# Fitting a nanobody to a bacterial PII protein

A glutamate projects from a helix of the bacterial PII signal transducing protein, one turn away from an arginine. Beside this charged pair, a second helix and nearby loops offer alanines, prolines and another arginine. This is the surface addressed by the nanobody (VHH) studied here.

Target sequence: MTMKEIRAIVRPSRLERLRTELRAIPNFPGVTIFKAEGFTAPAAVDKRTVKDELTDFSDKLMVCVIVEESMVEPIRQAIVAACRTGQIGDGLVWTVDIGEMHRIRDGGAVS

Starting nanobody: DVQLQASGGGSVQAGGSLRLSCVASQNISNIGVMGWYRQVPGSQRERVALIIANIPFYAGSVEGRFTISRDNAKNSIYLQMNNLKPEDSAVYYCRALNIDDYWGQGTQVTVSS

Modelled complex:
Amino acid sequence: MTMKEIRAIVRPSRLERLRTELRAIPNFPGVTIFKAEGFTAPAAVDKRTVKDELTDFSDKLMVCVIVEESMVEPIRQAIVAACRTGQIGDGLVWTVDIGEMHRIRDGGAVS
Amino acid sequence: DVQLQASGGGSVQAGGSLRLSCVASQNISNIGVMGWYRQVPGSQRERVALIIANIPFYAGSVEGRFTISRDNAKNSIYLQMNNLKPEDSAVYYCRALNIDDYWGQGTQVTVSS
């Protein structure tokens, strides 16, 4: 069994929808969320007004989910569907390989 | 905007089968989350089935009896309902999550004992 971590940077305004959609998936293992701030490169916002160019940072959330590989694609699609607005700054979602993983409760390896 | 048209409801005896259809107004290939929900008057809508990345997920009360499927060529999802029970009686709504939350108008399923 191969475990992956899914990470996403998403808009805080989408958190409630994301939580609802992830909880609707049977056997969803849970999610960890970090508060973050993001900075969008000026080239990615070339159609923005002068006022928009003065906004250096925006609030973001980092979302982390650890799942078996077979669940990566449905979780990724659920995150995209719940969090997208269609606008620049919607964020990113990606996967990270996990090496050894151990359960803190008993120290047991999770294979 | 995505418009969803649900159909296939009706009256059946317990143990019977029905197949619900939901046709979308646009290509559904890029819609990551679709599903079926049901509602009995006076209650909240409850999830019956989801299809995400062509992988189905079911509520425990219908697992083994219901099958959700997706046909992108026909812009449709389906719910095959077998071994129907009176407690399956409800209005069934199809759903698509694509930037916004889109719902079909509902189709009534009535299962008599």
């Amino acid at each position: 069994m191969t475990m992956k971590e899914i990470r996403a940077i998403v808009r805080p305004s989408r958190l409630e929808r994301l939580r609802t959609e992830l909880r609707a998936i049977p056997n969803f293992p849970g999610v960890t969320i970090f508060k973050a701030e993001g900075f969008t490169a000026p080239a990615a916002v070339d159609k923005r007004t002068v006022k928009d160019e003065l906004t250096d940072f925006s609030d973001k959330l980092m979302v982390c989910v650890i799942v078996e590989e077979s669940m990566v694609e449905p979780i990724r699609q659920a995150i995209v569907a719940a969090c997208r607005t269609g606008q620049i700054g919607d964020g990113l979602v990606w996967t990270v390989d996990i090496g050894e993983m151990h359960r803190i409760r008993d120290g047991g390896a999770v294979s | 905007d995505v418009q969803l048209q649900a159909s296939g409801g009706g009256s059946v005896q317990a143990g019977g089968s029905l197949r619900l259809s939901c046709v979308a107004s646009q290509n559904i290939s890029n819609i990551g989350v679709m599903g079926w929900y049901r509602q009995v008057p006076g209650s909240q809508r409850e999830r019956v089935a989801l299809i995400i990345a062509n992988i189905p997920f079911y509520a425990g009360s219908v697992e083994g009896r219901f099958t959700i499927s997706r046909d992108n060529a026909k812009n449709s999802i389906y719910l095959q309902m077998n071994n129907l029970k009176p407690e399956d009686s409800a209005v069934y709504y199809c759903r698509a999550l694509n930037i916004d939350d889109y719902w079909g108008q509902g189709t009534q399923v009535t299962v008599s004992s």

None of these nanobodies has been made or assayed, so every structure and every effect on binding is a prediction. Residues are numbered sequentially along each chain, without an antibody numbering scheme.

In the starting model, the nanobody's CDR3 loop faces target Arg17, Glu21 and Arg84. CDR2 covers target Ile25, Pro26 and Pro74, while CDR1 reaches target Ala78 and Ala81. All mutations are in the nanobody. Each variant is built on the incumbent, the best design so far, and is compared with it. Its mutations carry forward only if it becomes the new incumbent.

## The CDR2 patch and the neighboring charges

The first variant combines I55V and R95S. Ile55 rests on target Pro74, and Arg95 forms a salt bridge with target Glu21. The pair is computed to be unfavorable, and no reliable binding pose emerges. Serine is too short and lacks the charge to replace the salt bridge, a plausible cause, although the two mutations are not separated.

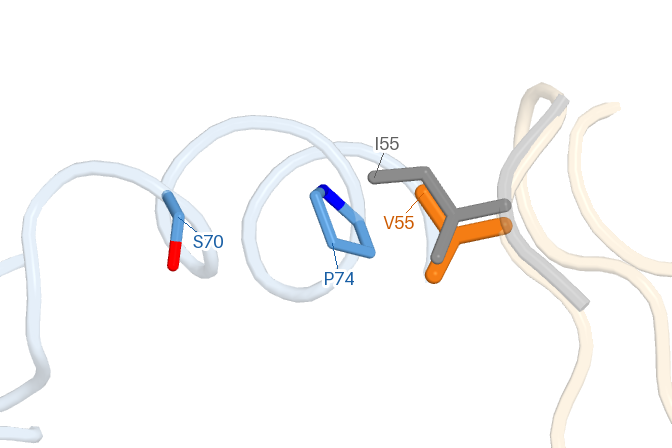
I55V near target Ser70 and Pro74, with the old side chain in gray, the new one in orange and target residues in blue. Throughout, dashed lines are the polar contacts of just the one model drawn; the text goes by what most predictions agree on, which may be fewer bonds.

L50F, I52G, I99V and D100R come together. Leu50 lies against target Ala24, and Ile52 against Ile25, Pro74 and Gln77. Ile99 contacts target Arg84 and Thr85 and hydrogen-bonds through its backbone to Arg17, which Asp100 only grazes. The set is computed to be strongly unfavorable, with no trustworthy pose. Glycine may leave a hole in the CDR2 patch, and the new arginine may be repelled by target Arg17.

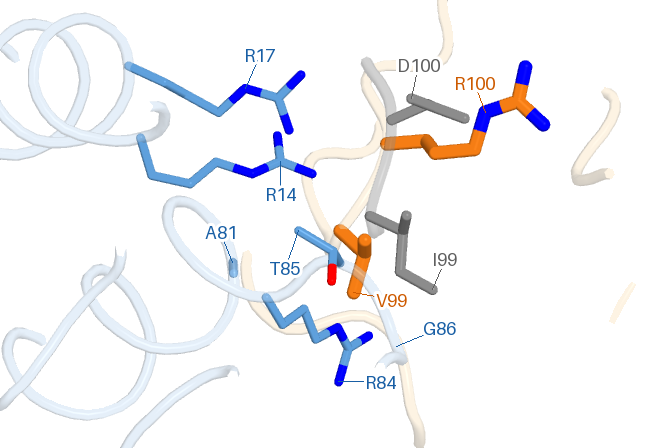
I99V and D100R, overlaid on the incumbent's pose, near target Arg14, Arg17, Arg84 and Thr85.

Another variant carries N30E, I52L, R95K and N98P. The backbone of Asn30 hydrogen-bonds to target Arg84, which Asn98 brushes. Ile52 sits by target Pro74, and Arg95 pairs with Glu21. Together the mutations are computed to be strongly unfavorable. The pose is too uncertain to read, so altered packing, a shorter cation and a proline that restricts CDR3 all remain suspects.

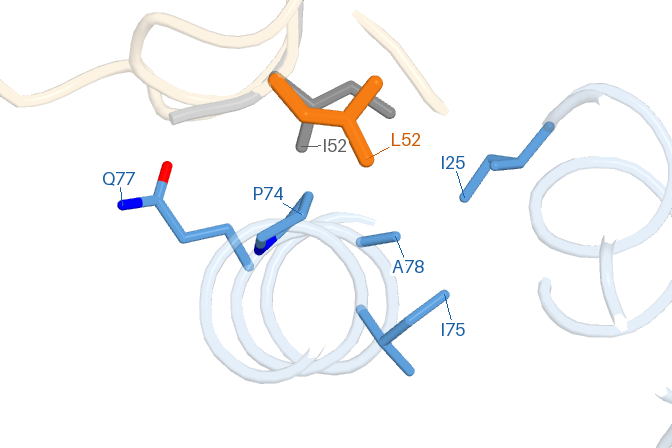
I52L, overlaid on the incumbent's pose, among target Ile25, Pro74, Gln77 and Ala78.

F57P and I99V alter opposite ends of the interface. Phe57 spreads over target Ile25, Pro26, Met71 and Pro74, while Ile99 leans on Arg84 and Thr85. The result is computed to be strongly unfavorable, again without a dependable pose. Losing the broad aromatic ring seems the likelier cause, since proline cannot cover the same hydrophobic surface and also constrains the backbone.

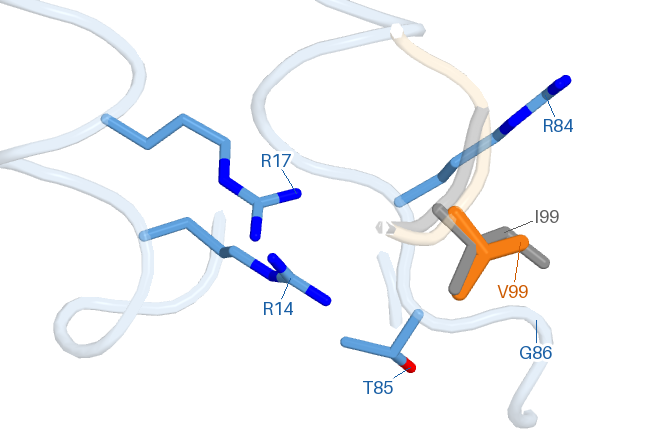
I99V, overlaid on the incumbent's pose, near target Arg14, Arg17, Arg84 and Thr85.

## CDR3, CDR1 and the arginine rim

N98D and D101E change residues at the margin: Asn98 scarcely reaches target Arg84, and Asp101 scarcely reaches Arg17. This variant is computed to be favorable and becomes the incumbent. Asp98 now forms a salt bridge with target Arg84, whereas Glu101 lies close to the like charge of Glu21. The new ion pair probably outweighs that repulsion, though neither mutation is tried alone.

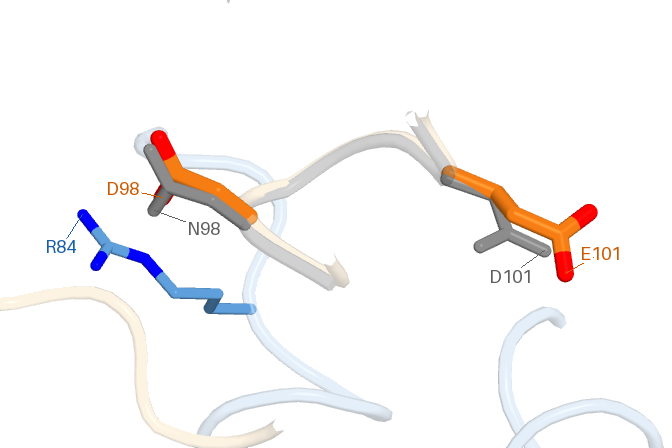
N98D and D101E, shown with target Arg84.

V33I adds a carbon to a residue lying on target Ala78 and Ala81, and I55V removes one from the residue on Pro74. The combination is computed to be favorable, so both join the incumbent. Ile33 keeps the alanines and also reaches target Glu21, while Val55 stays on Pro74. CDR3 adjusts too: the Asp98 backbone bonds to target Arg17, Ile99 loses a backbone bond to Arg14, and Glu101 is no longer close to Glu21. Better filling over the small alanines may explain part of the gain.

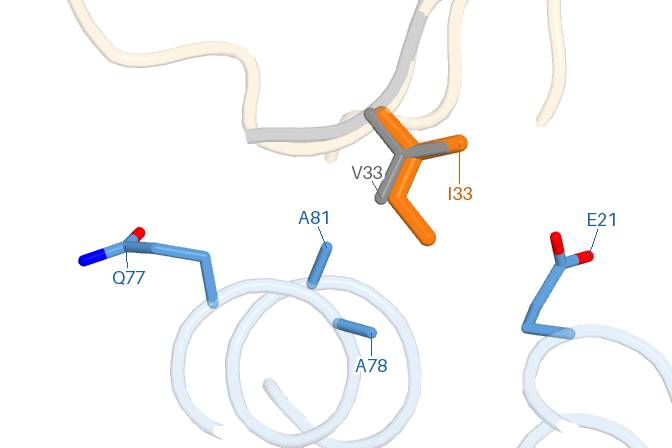
V33I against target Glu21, Gln77, Ala78 and Ala81.

Next come N30G, I33F, N54G and I99G. Asn30 now only skims target Arg84, Ile33 covers Glu21, Ala78 and Ala81, and Asn54 has no stable contact. Ile99 lies on target Arg84 and Thr85, with its backbone bonded to Arg17. The variant is computed to be favorable, and all four mutations are kept.

Phe33 covers the same residues as isoleucine, and neither Gly30 nor Gly54 holds a steady contact. The Gly99 backbone hydrogen-bonds to target Arg14 and to the backbone of Ala81. Leu97 reaches target Ala82 and Glu101 gains a salt bridge with Arg17, although Arg95 now sits near that same positive charge. Asp98 loses its bond to target Arg17, and Ile52 its contact with Ala78. Glycine may let CDR3 settle closer to the helix, but the credit belongs to the whole set.

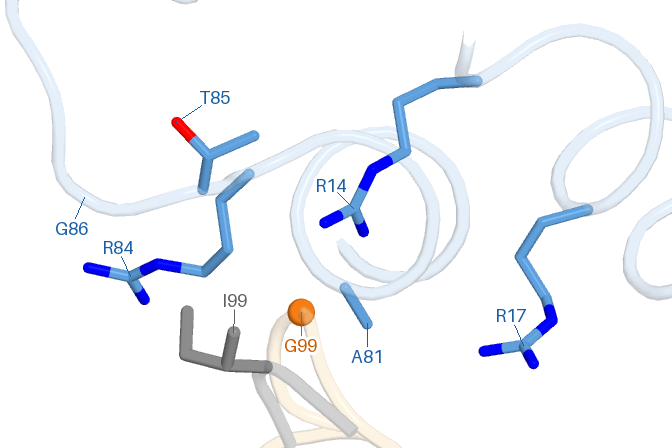
I99G near target Arg14, Arg17, Ala81, Arg84 and Thr85.

F33N and G99Y replace the ring over target Glu21, Ala78 and Ala81 and the glycine bonded to Arg14 and Ala81. This exchange is computed to be strongly unfavorable. Asn33 hardly reaches its partners. Tyr99 lies along target Arg84, Thr85 and Gly86, with backbone bonds to Arg14 and Arg17, but the bond to Ala81 and the Glu101 salt bridge are gone. The added surface apparently cannot repay an uncovered alanine patch and a rearranged CDR3.

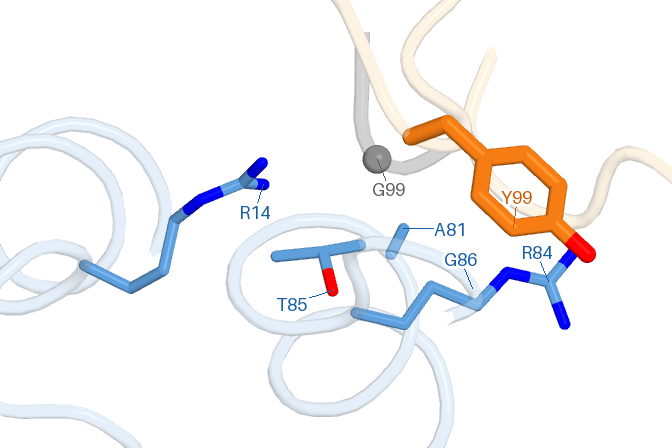
G99Y beside target Arg14, Ala81, Arg84, Thr85 and Gly86.

## The edge at target Ala24 and Pro26

L50Y enlarges the leucine on target Ala24, and Y58D replaces a tyrosine at the fringe of Pro26. The pair is computed to be strongly unfavorable. Tyr50 hydrogen-bonds to the backbone of target Ala24 and Ile25, while Asp58 remains peripheral. Framework residue Arg47 gives up its bond to the target Ala24 backbone and its contact with Pro26, pairing with Glu21 instead. The ring may displace Arg47, so that the new bonds come at the cost of existing ones.

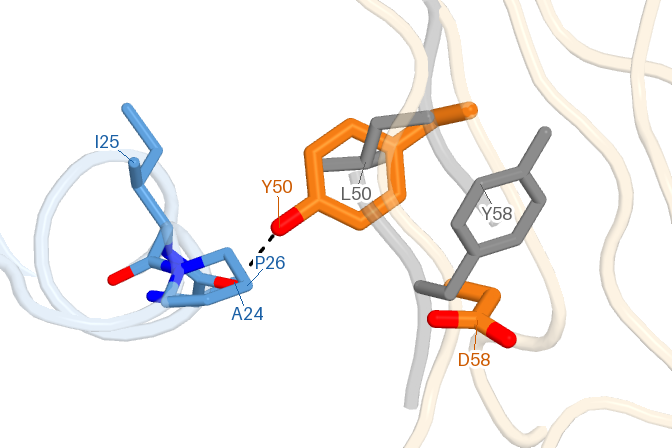
L50Y and Y58D near target Ala24, Ile25 and Pro26.

L50W and R95K alter the contact with target Ala24 and the salt bridge to Glu21. The variant is computed to be unfavorable. Trp50 touches both target Ala24 and Pro26, and Lys95 preserves the salt bridge, but Leu97 loses contact with Arg17. Arg47 makes the same switch to target Glu21 as before, which suggests that a large ring at position 50 crowds it.

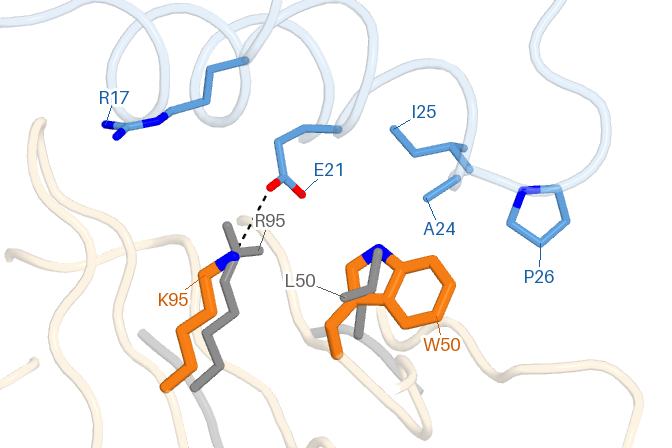
L50W and R95K with target Arg17, Glu21, Ala24 and Pro26.

## Around target Arg17 and Glu21

G99I and E101D restore two starting residues, replacing the glycine bonded to target Arg14 and Ala81 and the glutamate paired with Arg17. The reversion is computed to be unfavorable. Ile99 regains target Arg84 and Thr85, with backbone bonds to Arg14 and Arg17, but the bond to Ala81 disappears and Leu97 leaves Ala82. Asp101 makes only glancing contact with target Arg17. Both a shorter acid and a shifted loop could contribute.

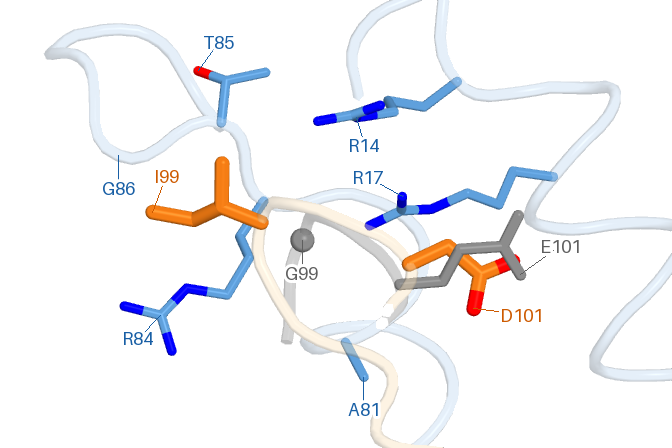
G99I and E101D near target Arg14, Arg17, Ala81, Arg84 and Thr85.

Y58W changes the residue that skims target Pro26, and R95Q changes the arginine that pairs with Glu21 while sitting near Arg17. They are computed to be strongly unfavorable. Trp58 stays marginal, and Gln95 barely meets target Glu21. Glu101 also trades its salt bridge with target Arg17 for a place near Glu21. The positive charge at position 95 seems to be worth more than the repulsion it brings.

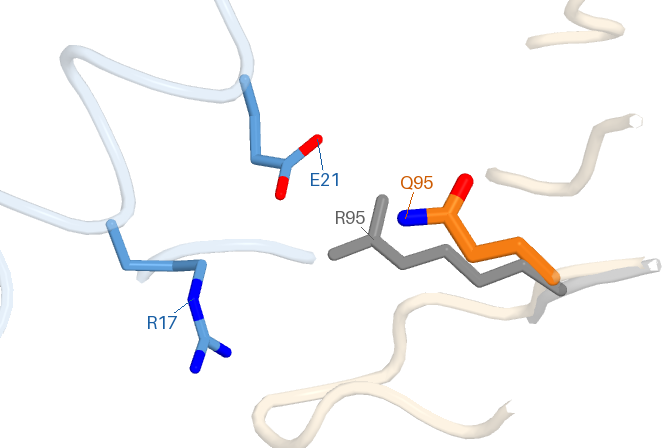
R95Q facing target Arg17 and Glu21.

With I52M and E101Y, the residues replaced are the isoleucine on target Ile25, Pro74 and Gln77 and the glutamate paired with Arg17. The outcome is computed to be strongly unfavorable. Met52 misses target Gln77, while Leu50 loses Ala24 and Arg47 loses Pro26. Tyr101 lies against target Arg17 and hydrogen-bonds to Glu21, but cannot form an ion pair. Looser packing and the missing charge may both matter.

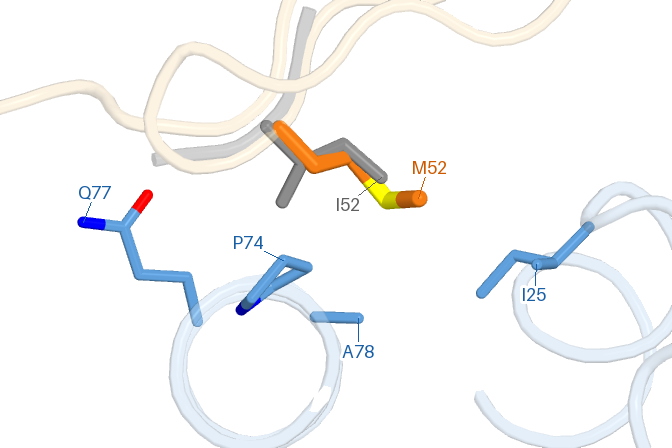
I52M among target Ile25, Pro74, Gln77 and Ala78.

## The contacts at target Arg84 and the Pro74–Ala81 helix

V55I and D98N revisit the valine on target Pro74 and the aspartate paired with Arg84. Their effect is computed to be neutral, and the incumbent stays. Ile55 still touches target Pro74, and Asn98 holds Arg84 with a hydrogen bond. Unless the mutations offset each other, both positions tolerate these close substitutes in this design.

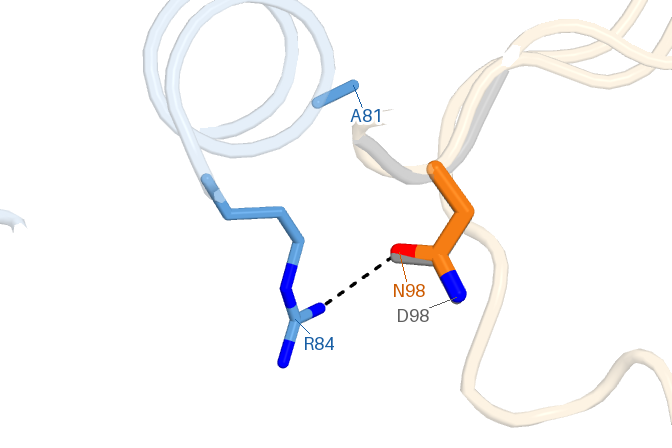
D98N near target Ala81 and Arg84.

R95Q is paired with G99W, changing the partner of target Glu21 and the glycine bonded to Arg14 and Ala81. This is computed to be strongly unfavorable, and the model finds no convincing pose. Loss of the salt bridge and added bulk at a close backbone approach are both plausible reasons.

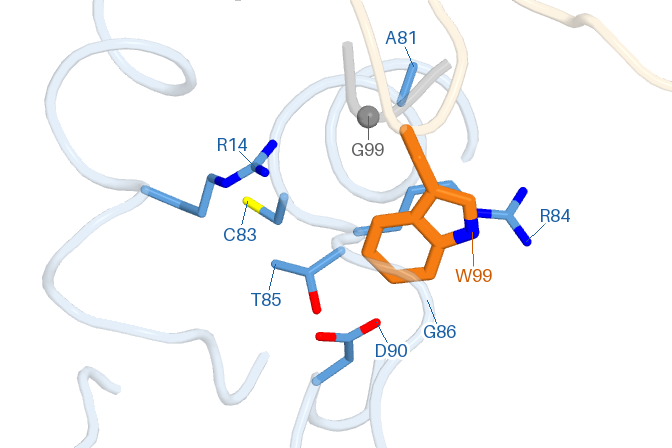
G99W, overlaid on the incumbent's pose, near target Arg14, Ala81, Arg84 and Thr85.

G32Y, I52T, Y58V and D98N span all three loops. Gly32 grazes target Gln77, Ile52 contacts Ile25, Pro74 and Gln77, Tyr58 skims Pro26, and Asp98 pairs with Arg84. The set is computed to be strongly unfavorable. Tyr32 now rests on target Gln77, Val58 stays peripheral and Asn98 hydrogen-bonds to Arg84. Thr52 bonds to the backbone of target Pro74 but loses Ile25 and Gln77. A small polar residue probably suits this hydrophobic spot poorly, though the other mutations may share the blame.

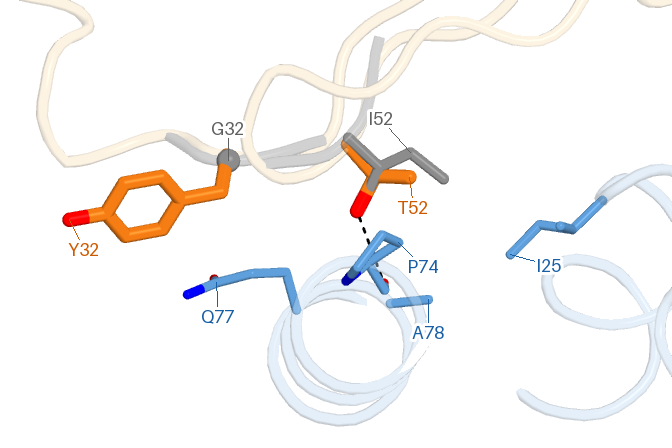
I52T and G32Y with target Ile25, Pro74, Gln77 and Ala78.

D98N and G99I replace the partner of target Arg84 and the adjacent glycine, bonded to Arg14 and Ala81. The variant is computed to be unfavorable. Asn98 hydrogen-bonds to target Arg84, and Ile99 returns to Arg84 and Thr85. The Ala81 backbone bond, the contact of Leu97 with target Ala82 and the Glu101 salt bridge are lost. Because D98N was part of a neutral variant, Ile99 is the likelier cause.

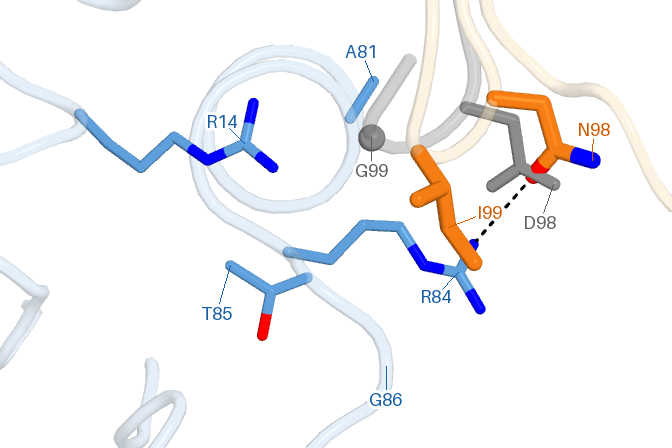
G99I and D98N near target Arg14, Ala81, Arg84 and Thr85.

F33Y and F57L alter two rings, one over target Glu21, Ala78 and Ala81, the other over Ile25, Pro26, Met71 and Pro74. The pair is computed to be unfavorable. Tyr33 keeps its packing and adds a hydrogen bond to target Glu21, but Leu57 no longer reaches Met71 or Pro74. The smaller hydrophobic footprint probably costs more than the hydroxyl returns.

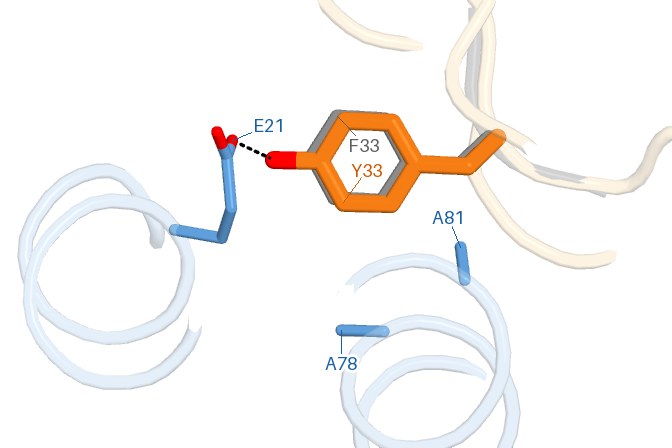
F33Y against target Glu21, Ala78 and Ala81.

V55T and G99I change the valine on target Pro74 and the glycine bonded to Arg14 and Ala81. Together they are computed to be unfavorable. Thr55 keeps its contact with target Pro74. Ile99 lies on target Arg84, Thr85 and Gly86, and once more the Ala81 bond, the Leu97 contact with Ala82 and the Glu101 salt bridge vanish. This recurring pattern suggests that a bulky side chain here holds CDR3 away from its better fit.

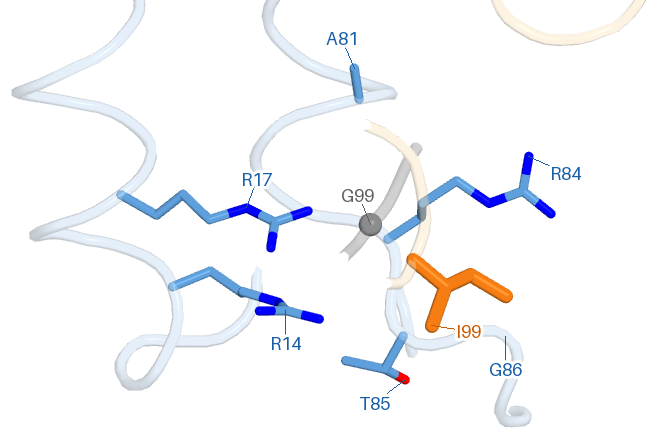
G99I near target Arg14, Arg17, Ala81, Arg84 and Thr85.

## The whole interface

The best design carries N30G, V33F, N54G, I55V, N98D, I99G and D101E. Relative to the start it is computed to be strongly favorable, and its interface is modelled with confidence.

Final nanobody: DVQLQASGGGSVQAGGSLRLSCVASQNISGIGFMGWYRQVPGSQRERVALIIAGVPFYAGSVEGRFTISRDNAKNSIYLQMNNLKPEDSAVYYCRALDGDEYWGQGTQVTVSS

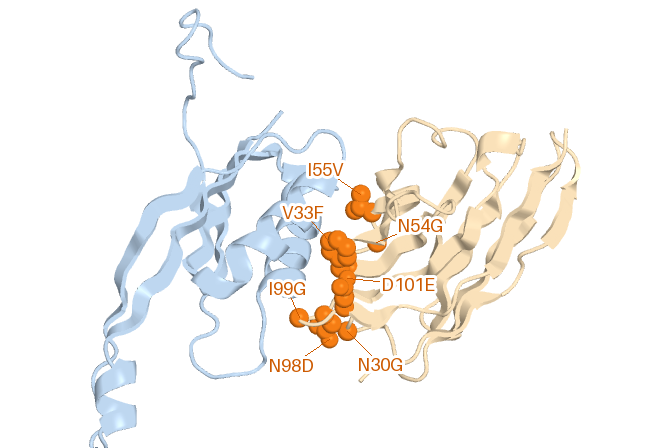
The final complex, with the target in pale blue, the nanobody in pale orange and side chains that differ from the start as orange spheres.

## What the target wants from a binder

The predictions favor hydrophobic cover for the target's helices: Phe33 over Ala78 and Ala81, Leu97 reaching Ala81 and Ala82, Ile52 between Ile25 and Pro74, and Phe57 spanning Ile25, Pro26, Met71 and Pro74. Valine or isoleucine serves at nanobody position 55. Leu50 appears to leave room for Arg47 to bond to the backbone of target Ala24.

Around that core, they favor Arg95 opposite target Glu21, Glu101 opposite Arg17, and aspartate or asparagine at position 98 opposite Arg84. Glycine is preferred at position 99, where the nanobody backbone meets target Arg14 and Ala81.

They weigh against an uncharged residue at 95, bulk at 99, large rings at 50, and smaller or polar replacements for Phe33, Ile52 and Phe57. These preferences are inferred from mutations made in groups, and a new hydrogen bond is not predicted to rescue a variant that gives up established packing.